# Substitutions in an antibody Fv against RimO

The target is the MTTase N-terminal domain of ribosomal protein uS12 methylthiotransferase RimO from Shewanella sp.

Target sequence: NRIGFVSLGCPKNLVDSERILTQLRIDGYEVTNSYDNADLVIVNTCGFIDAAVEESLDAVREALEENGKVIVTGCLGAKENQIREVHPDVLEITGPHSYEAVLKHVHKYVP

Starting Fv, numbered sequentially along each chain: VH: QVQLQQSGPRLVRPSQTLSLTCAISGDSISNRNYSYSWIRQSPSRGLEWLGRTYWLSQPFNDYAVSVKSRITVNPDTSRNQFTLQLNSVTPEDTALYYCARIPTGKRNSPDGGRDYWGQGTLVTVSS VL: QSALTQPASVSGSPGQSITISCTGTSSDVRNQKKVNWYQQHPDKAPKVLLYEVSKRPSGVSSRFSGSKSGNTASLTISGLQAEDQADYHCSSKLNPRTYVFGGGTKLTVL

Predicted complex (target, then binder):
Amino acid sequence: NRIGFVSLGCPKNLVDSERILTQLRIDGYEVTNSYDNADLVIVNTCGFIDAAVEESLDAVREALEENGKVIVTGCLGAKENQIREVHPDVLEITGPHSYEAVLKHVHKYVP
Amino acid sequence: QVQLQQSGPRLVRPSQTLSLTCAISGDSISNRNYSYSWIRQSPSRGLEWLGRTYWLSQPFNDYAVSVKSRITVNPDTSRNQFTLQLNSVTPEDTALYYCARIPTGKRNSPDGGRDYWGQGTLVTVSS
Amino acid sequence: QSALTQPASVSGSPGQSITISCTGTSSDVRNQKKVNWYQQHPDKAPKVLLYEVSKRPSGVSSRFSGSKSGNTASLTISGLQAEDQADYHCSSKLNPRTYVFGGGTKLTVL
């Protein structure tokens, strides 16, 4: 019932992040910013520039190392092949503005 | 029983490449729960973490900023070992070198934070 | 410059308690999730005493305890014994990809 949420500093993600966090709390999940004390980690990525892409891929790697159950969303999520080639173990990848898909995936892996 | 056995030369000339090997028994270099590091120690600098290799579905390496331009860590699954290569050494690279498996802080660590270290290799960089 | 600062030396008498500090910038210790403490006797490799700030591996005496407040992690050794005379090192995860050690503390048991 505990969901980790990591949001990279991309202004476009703020509205979706707030919607995801609000609905998770309404659905009864406890939200944390910790990788290793959660049943599932959501990484909300940024792909605006090359440095943000590397930072996003590093955040996904850390979540996989610390937890292992990772869902990726946000701007880099629109480039699923780029993420999946580096991190094939990610459970689900969704693009930006897909907060409903994120919530469906959370319910699927942490009912 | 996990054991780490180091090998490699003890004397390296300046500008050459320092190369050390750490053989692992009792665990696999590809075990997703652990990472393997190179750490060195000198009187002037104390302990320095140099870099690590760890495995998810593929190997990844991370390096300390201070040596990032000169270091390579290579896992070898067929021999169950990993190597350190440090290019363009100077006398300031003289140190006691260790390979080690230290706790990463994972909640699921099977052996509860137990660490394992190689025996140490004192490497002197001198002409 | 080490990102983690430890006192160079501390001393104590048998039976006393001593505390060794490990202080970093807010990004080092405040973001800390993986502060470890190591004991090192002369001519031997370091050994983990504590991991994740305060957890003890199996076989480590309960005389060793750890805590964190703000930017400072602390190792406390209670009931000081002669064999506790050693060097003590802290380490922390600096960012997702890198680790750093403190400068080390020499403990003398008088």

All structures and binding outcomes here are computed predictions rather than measurements.

## Trial 1: VH Q58W/N61D and VL R97Y

Q: Is this variant predicted to be a stronger binder than the parent sequence, the best design so far?

A: No, weaker, so the starting design stays. In the parent, VH Q58 hydrogen-bonds to the target's V86 backbone, VH N61 grazes target R61, and VL R97 forms salt bridges with target E54 and D58. The variant cannot be placed reliably, and no single substitution can be blamed.

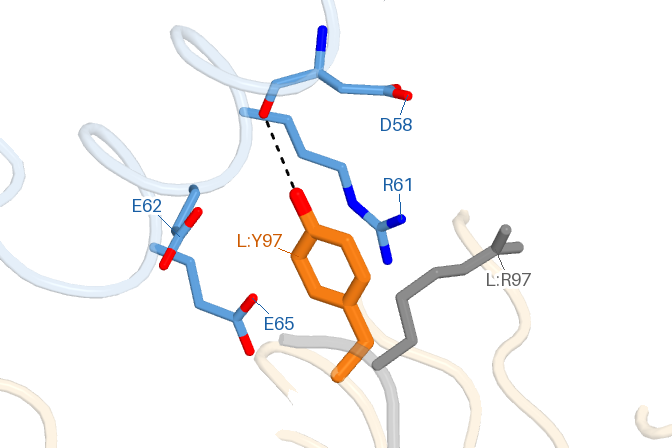
VL R97Y near target D58, R61, E62 and E65, with the old side chain gray, the new orange and the target blue. Only one of the repeated predictions is pictured each time, with dashes for its possible hydrogen bonds; some don't hold up in repeat predictions, and the text doesn't count them.

## Trial 2: VH R107F

Q: Is VH R107F expected to bind more tightly than the parent sequence?

A: No, just as tightly, and it is set aside. The CDR-H3 arginine only brushes target D36, whereas phenylalanine rests against target E65. Neighboring VH K106 also gains contacts, yet these additions bring no evident benefit.

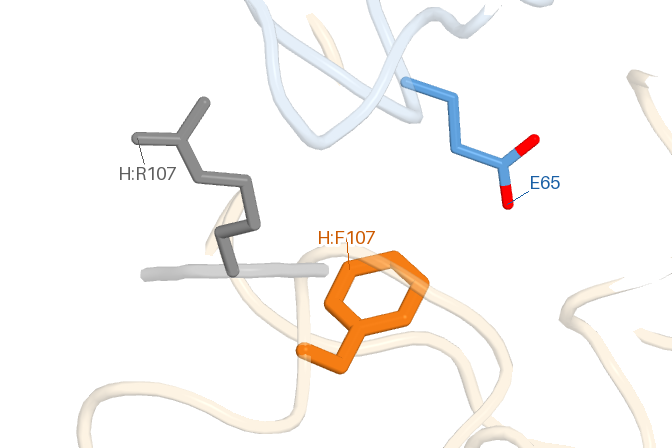
VH R107F beside target E65.

## Trial 3: VH L56R

Q: How would you describe the predicted impact of VH L56R on binding?

A: Negative, most likely, so leucine stays. This CDR-H2 residue packs against target L64, and with arginine the binding geometry becomes uncertain. A charged side chain probably suits that hydrophobic contact poorly.

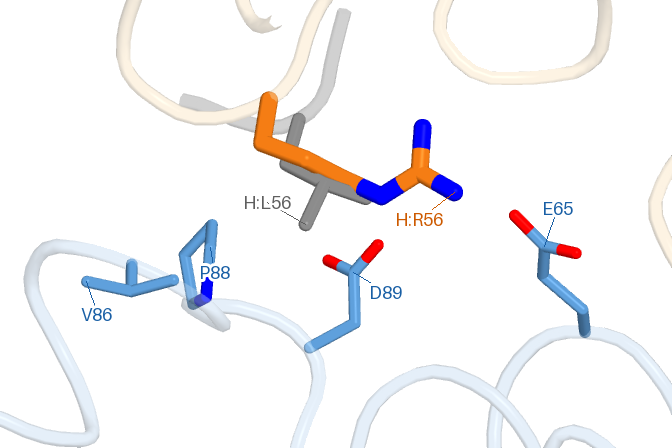
VH L56R near target E65, V86, P88 and D89.

## Trial 4: VL R97Y

Q: Rank VL R97Y against the parent sequence: which is predicted to bind more strongly?

A: Neither; they look equivalent, and arginine remains. In CDR-L3 it pairs with target E54 and D58 but sits near the like-charged R61. Tyrosine instead hydrogen-bonds to the target's D58 backbone and lies against R61, which loses its contacts with VH Y54. Gains and losses plausibly cancel.

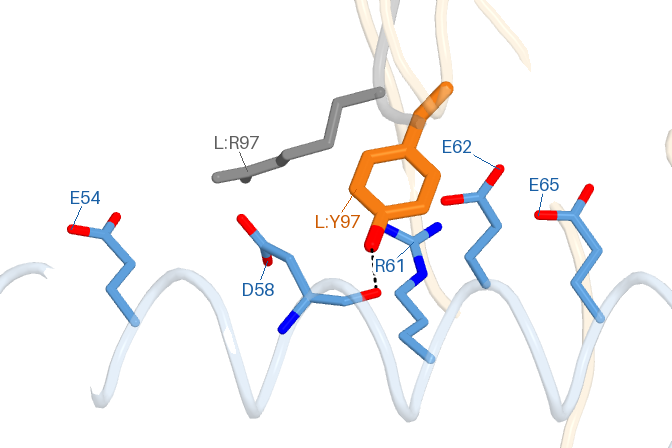
VL R97Y with target E54, D58, R61, E62 and E65.

## Trial 5: VH Y36W/N108K and VL P96I

Q: Which label fits the prediction: beneficial, detrimental, or neutral?

A: Detrimental, and the set is dropped. In the parent, neither VH residue touches the target consistently, while VL P96 meets target E62. The variant has no dependable modelled arrangement, so contacts cannot identify the cause.

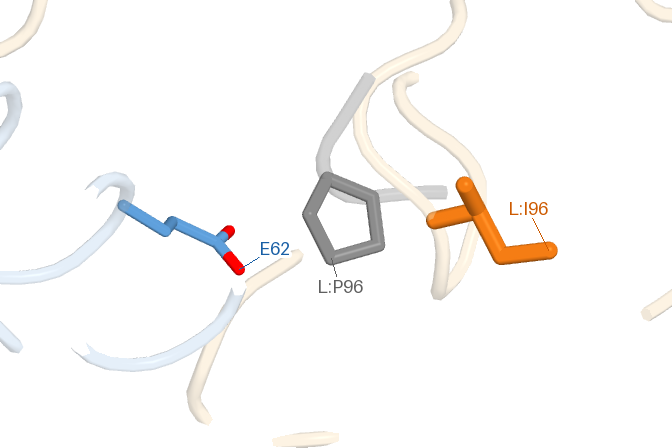
VL P96I beside target E62.

## Trial 6: VH T104F

Q: Is the VH T104F variant modelled as a stronger binder?

A: No, a weaker one, so threonine stays. It lightly touches target E65 and E66 from CDR-H3, and the variant's placement is uncertain. A bulky ring may fit badly beside these acids or disturb the loop.

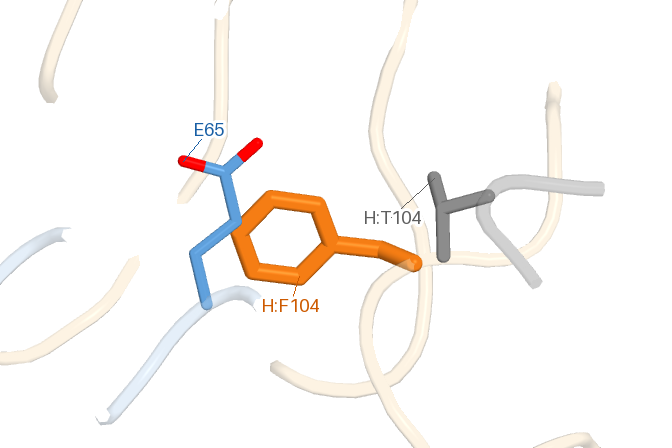
VH T104F near target E65.

## Trial 7: VH G105P/R107K and VL P96L

Q: Is this variant computed to bind more tightly than the parent sequence?

A: No, just as tightly, and the parent stands. VH position 105 stays marginal. VH K107 reaches beyond arginine's faint contact to target D36, A38, N67 and the E66 backbone, while VL L96 adds target D58 to proline's E62 contact. However, VH K106 leaves target E65 and VL K34 loses its salt bridge to target E66, perhaps offsetting the gains.

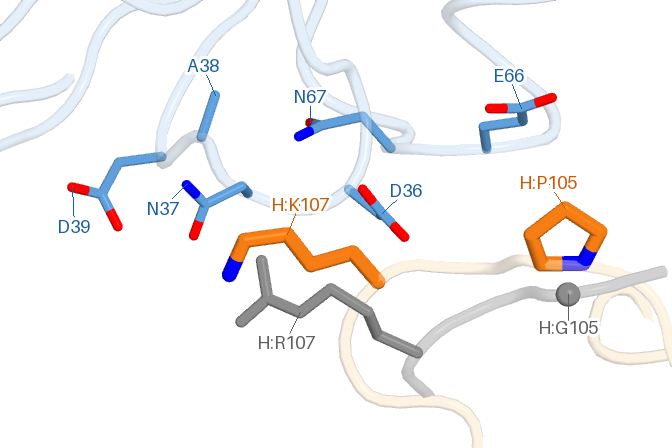
VH G105P/R107K with target D36, A38, E66 and N67.

## Trial 8: VH R107L/N108K and VL R97S

Q: What impact on binding would you expect from these substitutions?

A: Negative, most likely, and none is kept. Serine cannot reproduce the salt bridges from VL R97 to target E54 and D58, while the two VH positions have little contact to lose. Without a trustworthy model of the complex, the cause remains open.

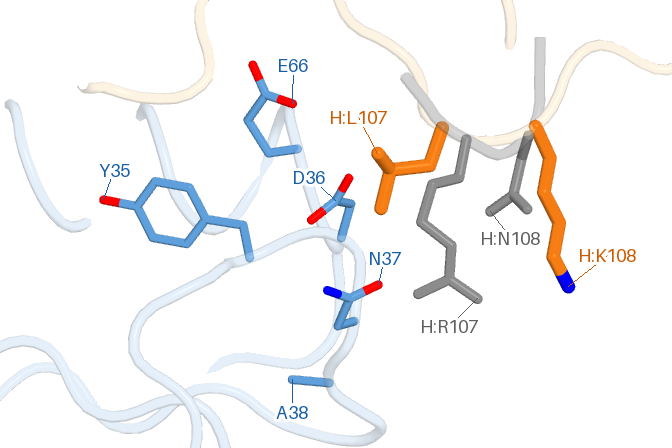
VH R107L/N108K near target Y35, D36, N37, A38 and E66.

## Trial 9: VH Q58K/K106R and VL N31Y

Q: Which is predicted to bind more strongly, this variant or the parent sequence?

A: The variant appears stronger and becomes the parent sequence. Where VH K106 only packs against target E65, arginine also hydrogen-bonds to that residue's backbone and reaches E66. In CDR-L1, VL Y31 turns an idle position into packing and a hydrogen bond with target E62.

Meanwhile, VH K58 loses glutamine's hydrogen bond to target V86, and VL K93 and R97 give up some contact. Better coverage of the acidic helix may explain the gain, but no substitution earns the credit alone.

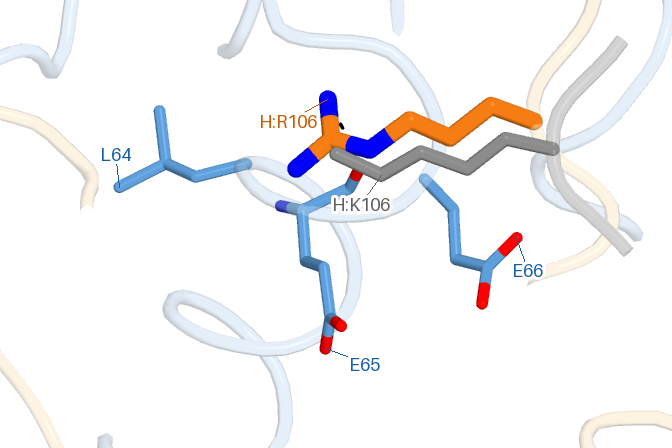
VH K106R with target L64, E65 and E66.

## Trial 10: VL R97N

Q: Is VL R97N predicted to be beneficial, detrimental, or neutral?

A: Neutral, so it is not adopted. In the new parent, arginine only skims target E54 and D58, and asparagine likewise skims D58. There seems to be little here to lose.

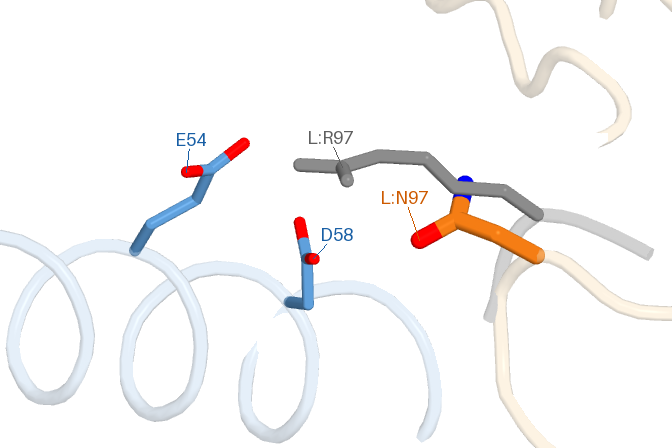
VL R97N near target E54 and D58.

## Trial 11: VL E52R

Q: Is VL E52R expected to make a stronger binder?

A: No, it is modelled to bind about as well, and glutamate stays. Reversing this CDR-L2 charge replaces a like-charge encounter with a salt bridge to target D36. But VL Y31 loses its hydrogen bond to target E62, and VH R107 approaches the positive target R2. These costs may cancel the benefit.

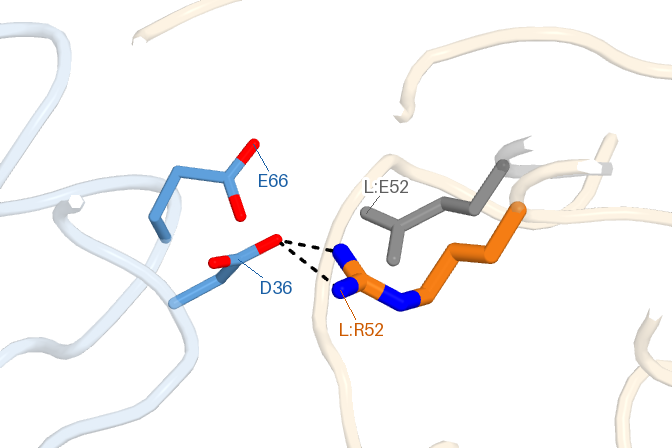
VL E52R with target D36 and E66.

## Trial 12: VH R107V and VL P96L/R97S

Q: In the prediction, does this variant bind more tightly than the parent sequence?

A: No, just as tightly, so nothing changes. VH V107 loses arginine's hydrogen bond to the target's A38 backbone, VL position 96 shifts from target D58 to E62, and VL S97 makes no lasting contact. Target E62 loses two polar partners, possibly balanced by new contacts from VH R52 and R106.

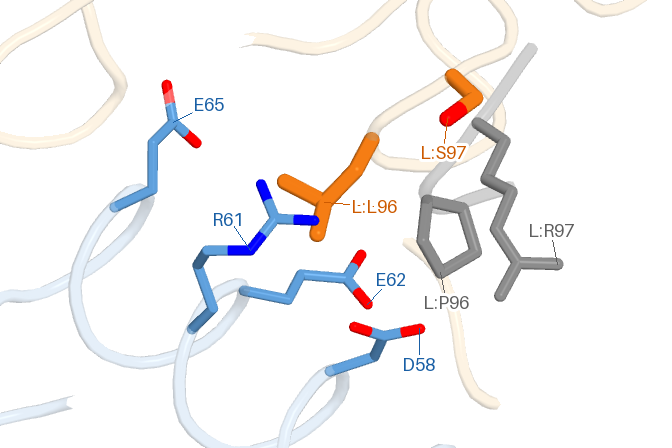
VL P96L/R97S near target D58, R61, E62 and E65.

## Trial 13: VH K58L

Q: How would you describe the modelled impact of VH K58L?

A: Negligible, most likely, and lysine remains. It grazes target E85 and V86, whereas leucine settles against target P88. That hydrophobic pairing is reasonable, but the tie suggests that neither it nor the lysine charge is decisive.

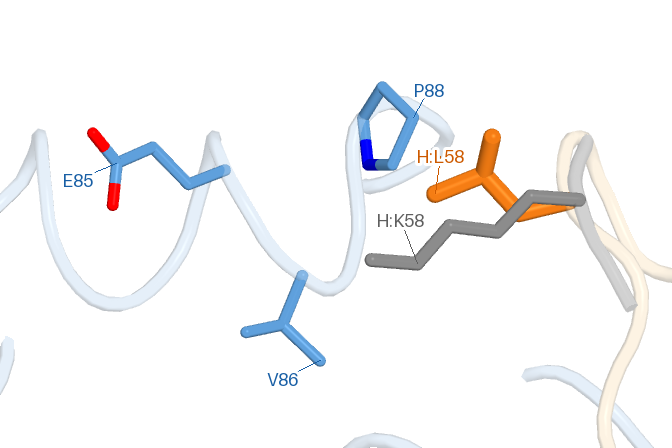
VH K58L with target E85, V86 and P88.

## Trial 14: VH L56R

Q: Rank VH L56R against the current parent sequence: which is expected to bind more strongly?

A: The parent, by a wide margin, and it is retained. Arginine again replaces the leucine lying against target L64, and again no convincing complex emerges. Losses in two backgrounds suggest that this site tolerates a long, charged side chain poorly.

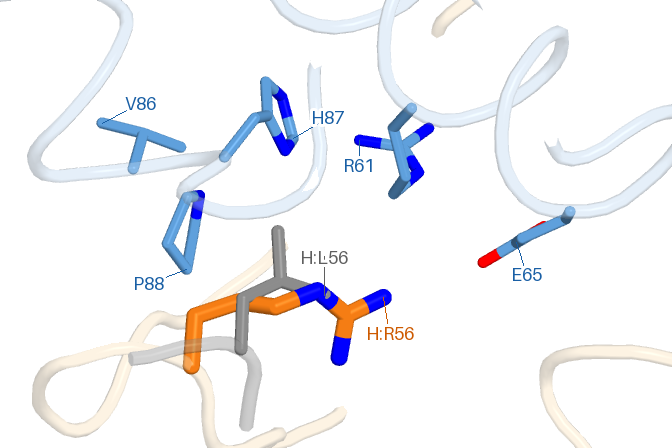
VH L56R near target R61, E65, V86, H87 and P88.

## Trial 15: VH F60E/G105R/K106 restored (R106K)

Q: Which predicted label suits VH F60E/G105R/R106K: beneficial, detrimental, or neutral?

A: Neutral, and the set is left behind. VH E60 keeps phenylalanine's contact with target R61 but loses H87, and VH K106 holds target E65 but releases E66. Replacing a glycine with little contact, VH R105 hydrogen-bonds to target S34 and forms a salt bridge with D36, which may compensate.

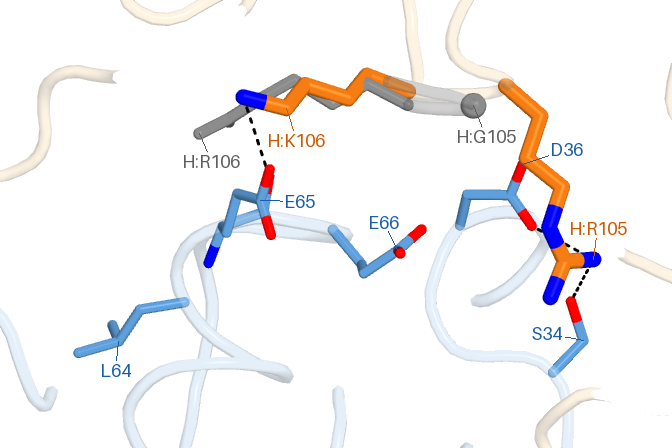
VH G105R/R106K with target S34, D36, E65 and E66.

## Trial 16: VL R97S

Q: Is the VL R97S variant a stronger binder in the model?

A: No, it is predicted to bind about as well, so arginine stays. Its faint contacts with target E54 and D58 vanish, while VH F60 and VL P96 gain some packing. With tyrosine and asparagine also neutral on their own, this position appears permissive.

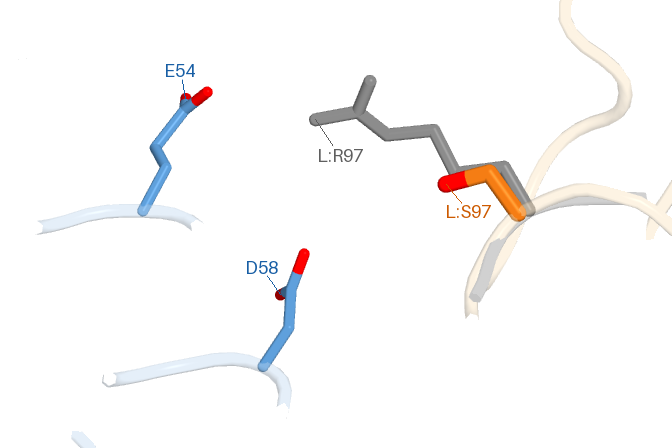
VL R97S near target E54 and D58.

## Trial 17: VH R106K

Q: Is VH R106K predicted to bind more tightly than the parent sequence?

A: No, just as tightly, and arginine is kept. Both residues lie against target E65, but lysine trades the backbone hydrogen bond and E66 packing for an E65 salt bridge. Either long cation seems to serve, so VH K106R alone is unlikely to explain trial 9.

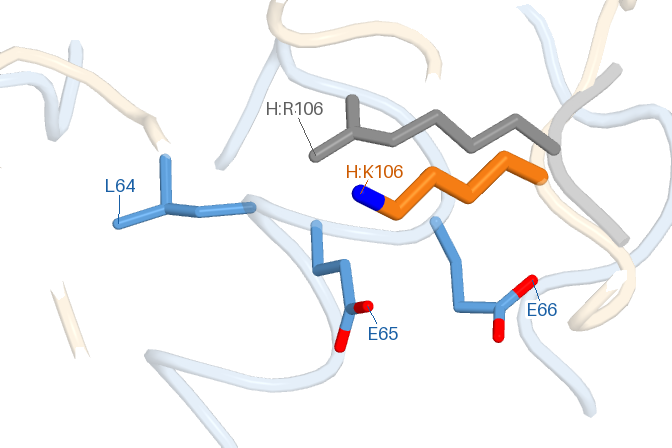
VH R106K with target L64, E65 and E66.

## Trial 18: VL P96I

Q: What is the computed impact of VL P96I on binding?

A: Slightly positive, most likely, and it joins the parent sequence. Proline contacts target D58, while isoleucine spans D58 and E62, plausibly covering more of their nonpolar carbons. The loss in trial 5 may therefore reflect the accompanying VH substitutions or the different background.

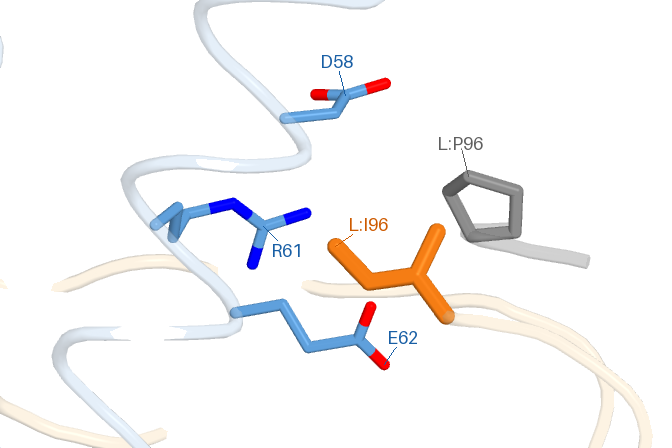
VL P96I with target D58, R61 and E62.

## Trial 19: VH Y54L

Q: Rank VH Y54L against the parent sequence: which is modelled to bind more strongly?

A: The variant appears stronger and is carried forward. This CDR-H2 tyrosine hydrogen-bonds to target R61 and packs against R61 and E65. Leucine retains only the E65 contact, and VH S57 loses a hydrogen bond to target D89. The contacts do not explain the gain, though a smaller side chain might ease the fit.

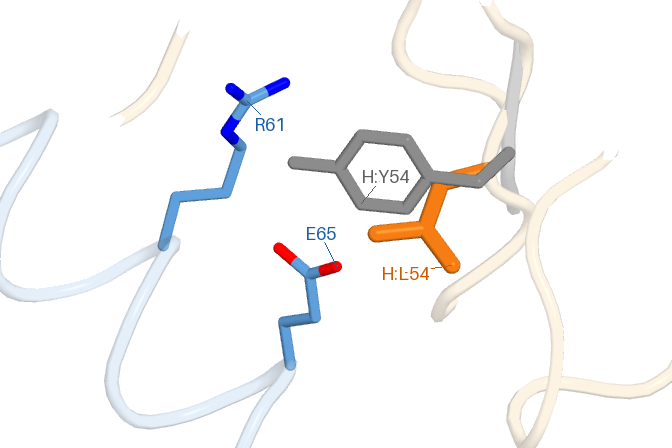
VH Y54L with target R61 and E65.

## The design with VH Y54L/Q58K/K106R and VL N31Y/P96I

The best design overall is predicted to bind far better than the start, with moderate confidence in its modelled interface.

Final sequence: VH: QVQLQQSGPRLVRPSQTLSLTCAISGDSISNRNYSYSWIRQSPSRGLEWLGRTLWLSKPFNDYAVSVKSRITVNPDTSRNQFTLQLNSVTPEDTALYYCARIPTGRRNSPDGGRDYWGQGTLVTVSS VL: QSALTQPASVSGSPGQSITISCTGTSSDVRYQKKVNWYQQHPDKAPKVLLYEVSKRPSGVSSRFSGSKSGNTASLTISGLQAEDQADYHCSSKLNIRTYVFGGGTKLTVL

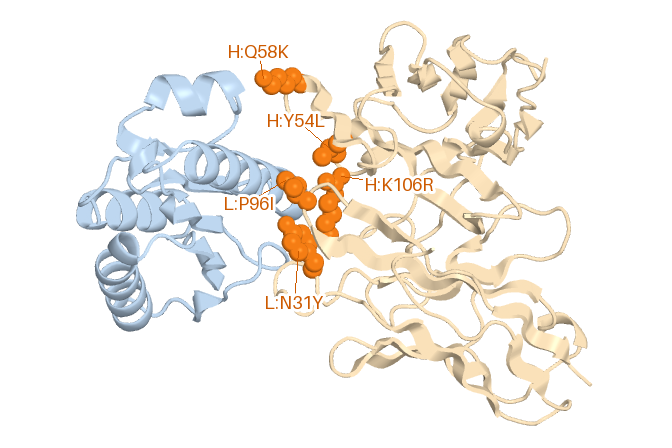
The whole final complex, with the target pale blue, the binder pale orange and side chains that differ from the start as orange spheres.

## What this target wants from a binder

The predictions favor positive side chains facing the target's acidic helix. VH R52 and R106 pair with target E65, VL K34 with target E66, and VL K93 with target E62. Nearby, VH R32 meets target D89, and the acidic VH D62 complements target R61. Of these binder positions, only VH 106 is varied, and it accepts lysine or arginine.

They also favor packing among those charges: leucine at VH 54 against target E65, isoleucine at VL 96 across target D58, R61 and E62, and the original leucine at VH 56. Tyrosine at VL 31 against target E62 is a plausible contributor, though never tested alone. VL 97 and VH 107 each tolerate several side chains.

The predictions argue against arginine at VH 56 and phenylalanine at VH 104. VH Q58W, N61D, Y36W, R107L and N108K appear only in losing combinations, so their individual effects are unknown. Extra salt bridges to target D36 bring no predicted net gain, so an added contact is best judged alongside what the rest of the interface gives up.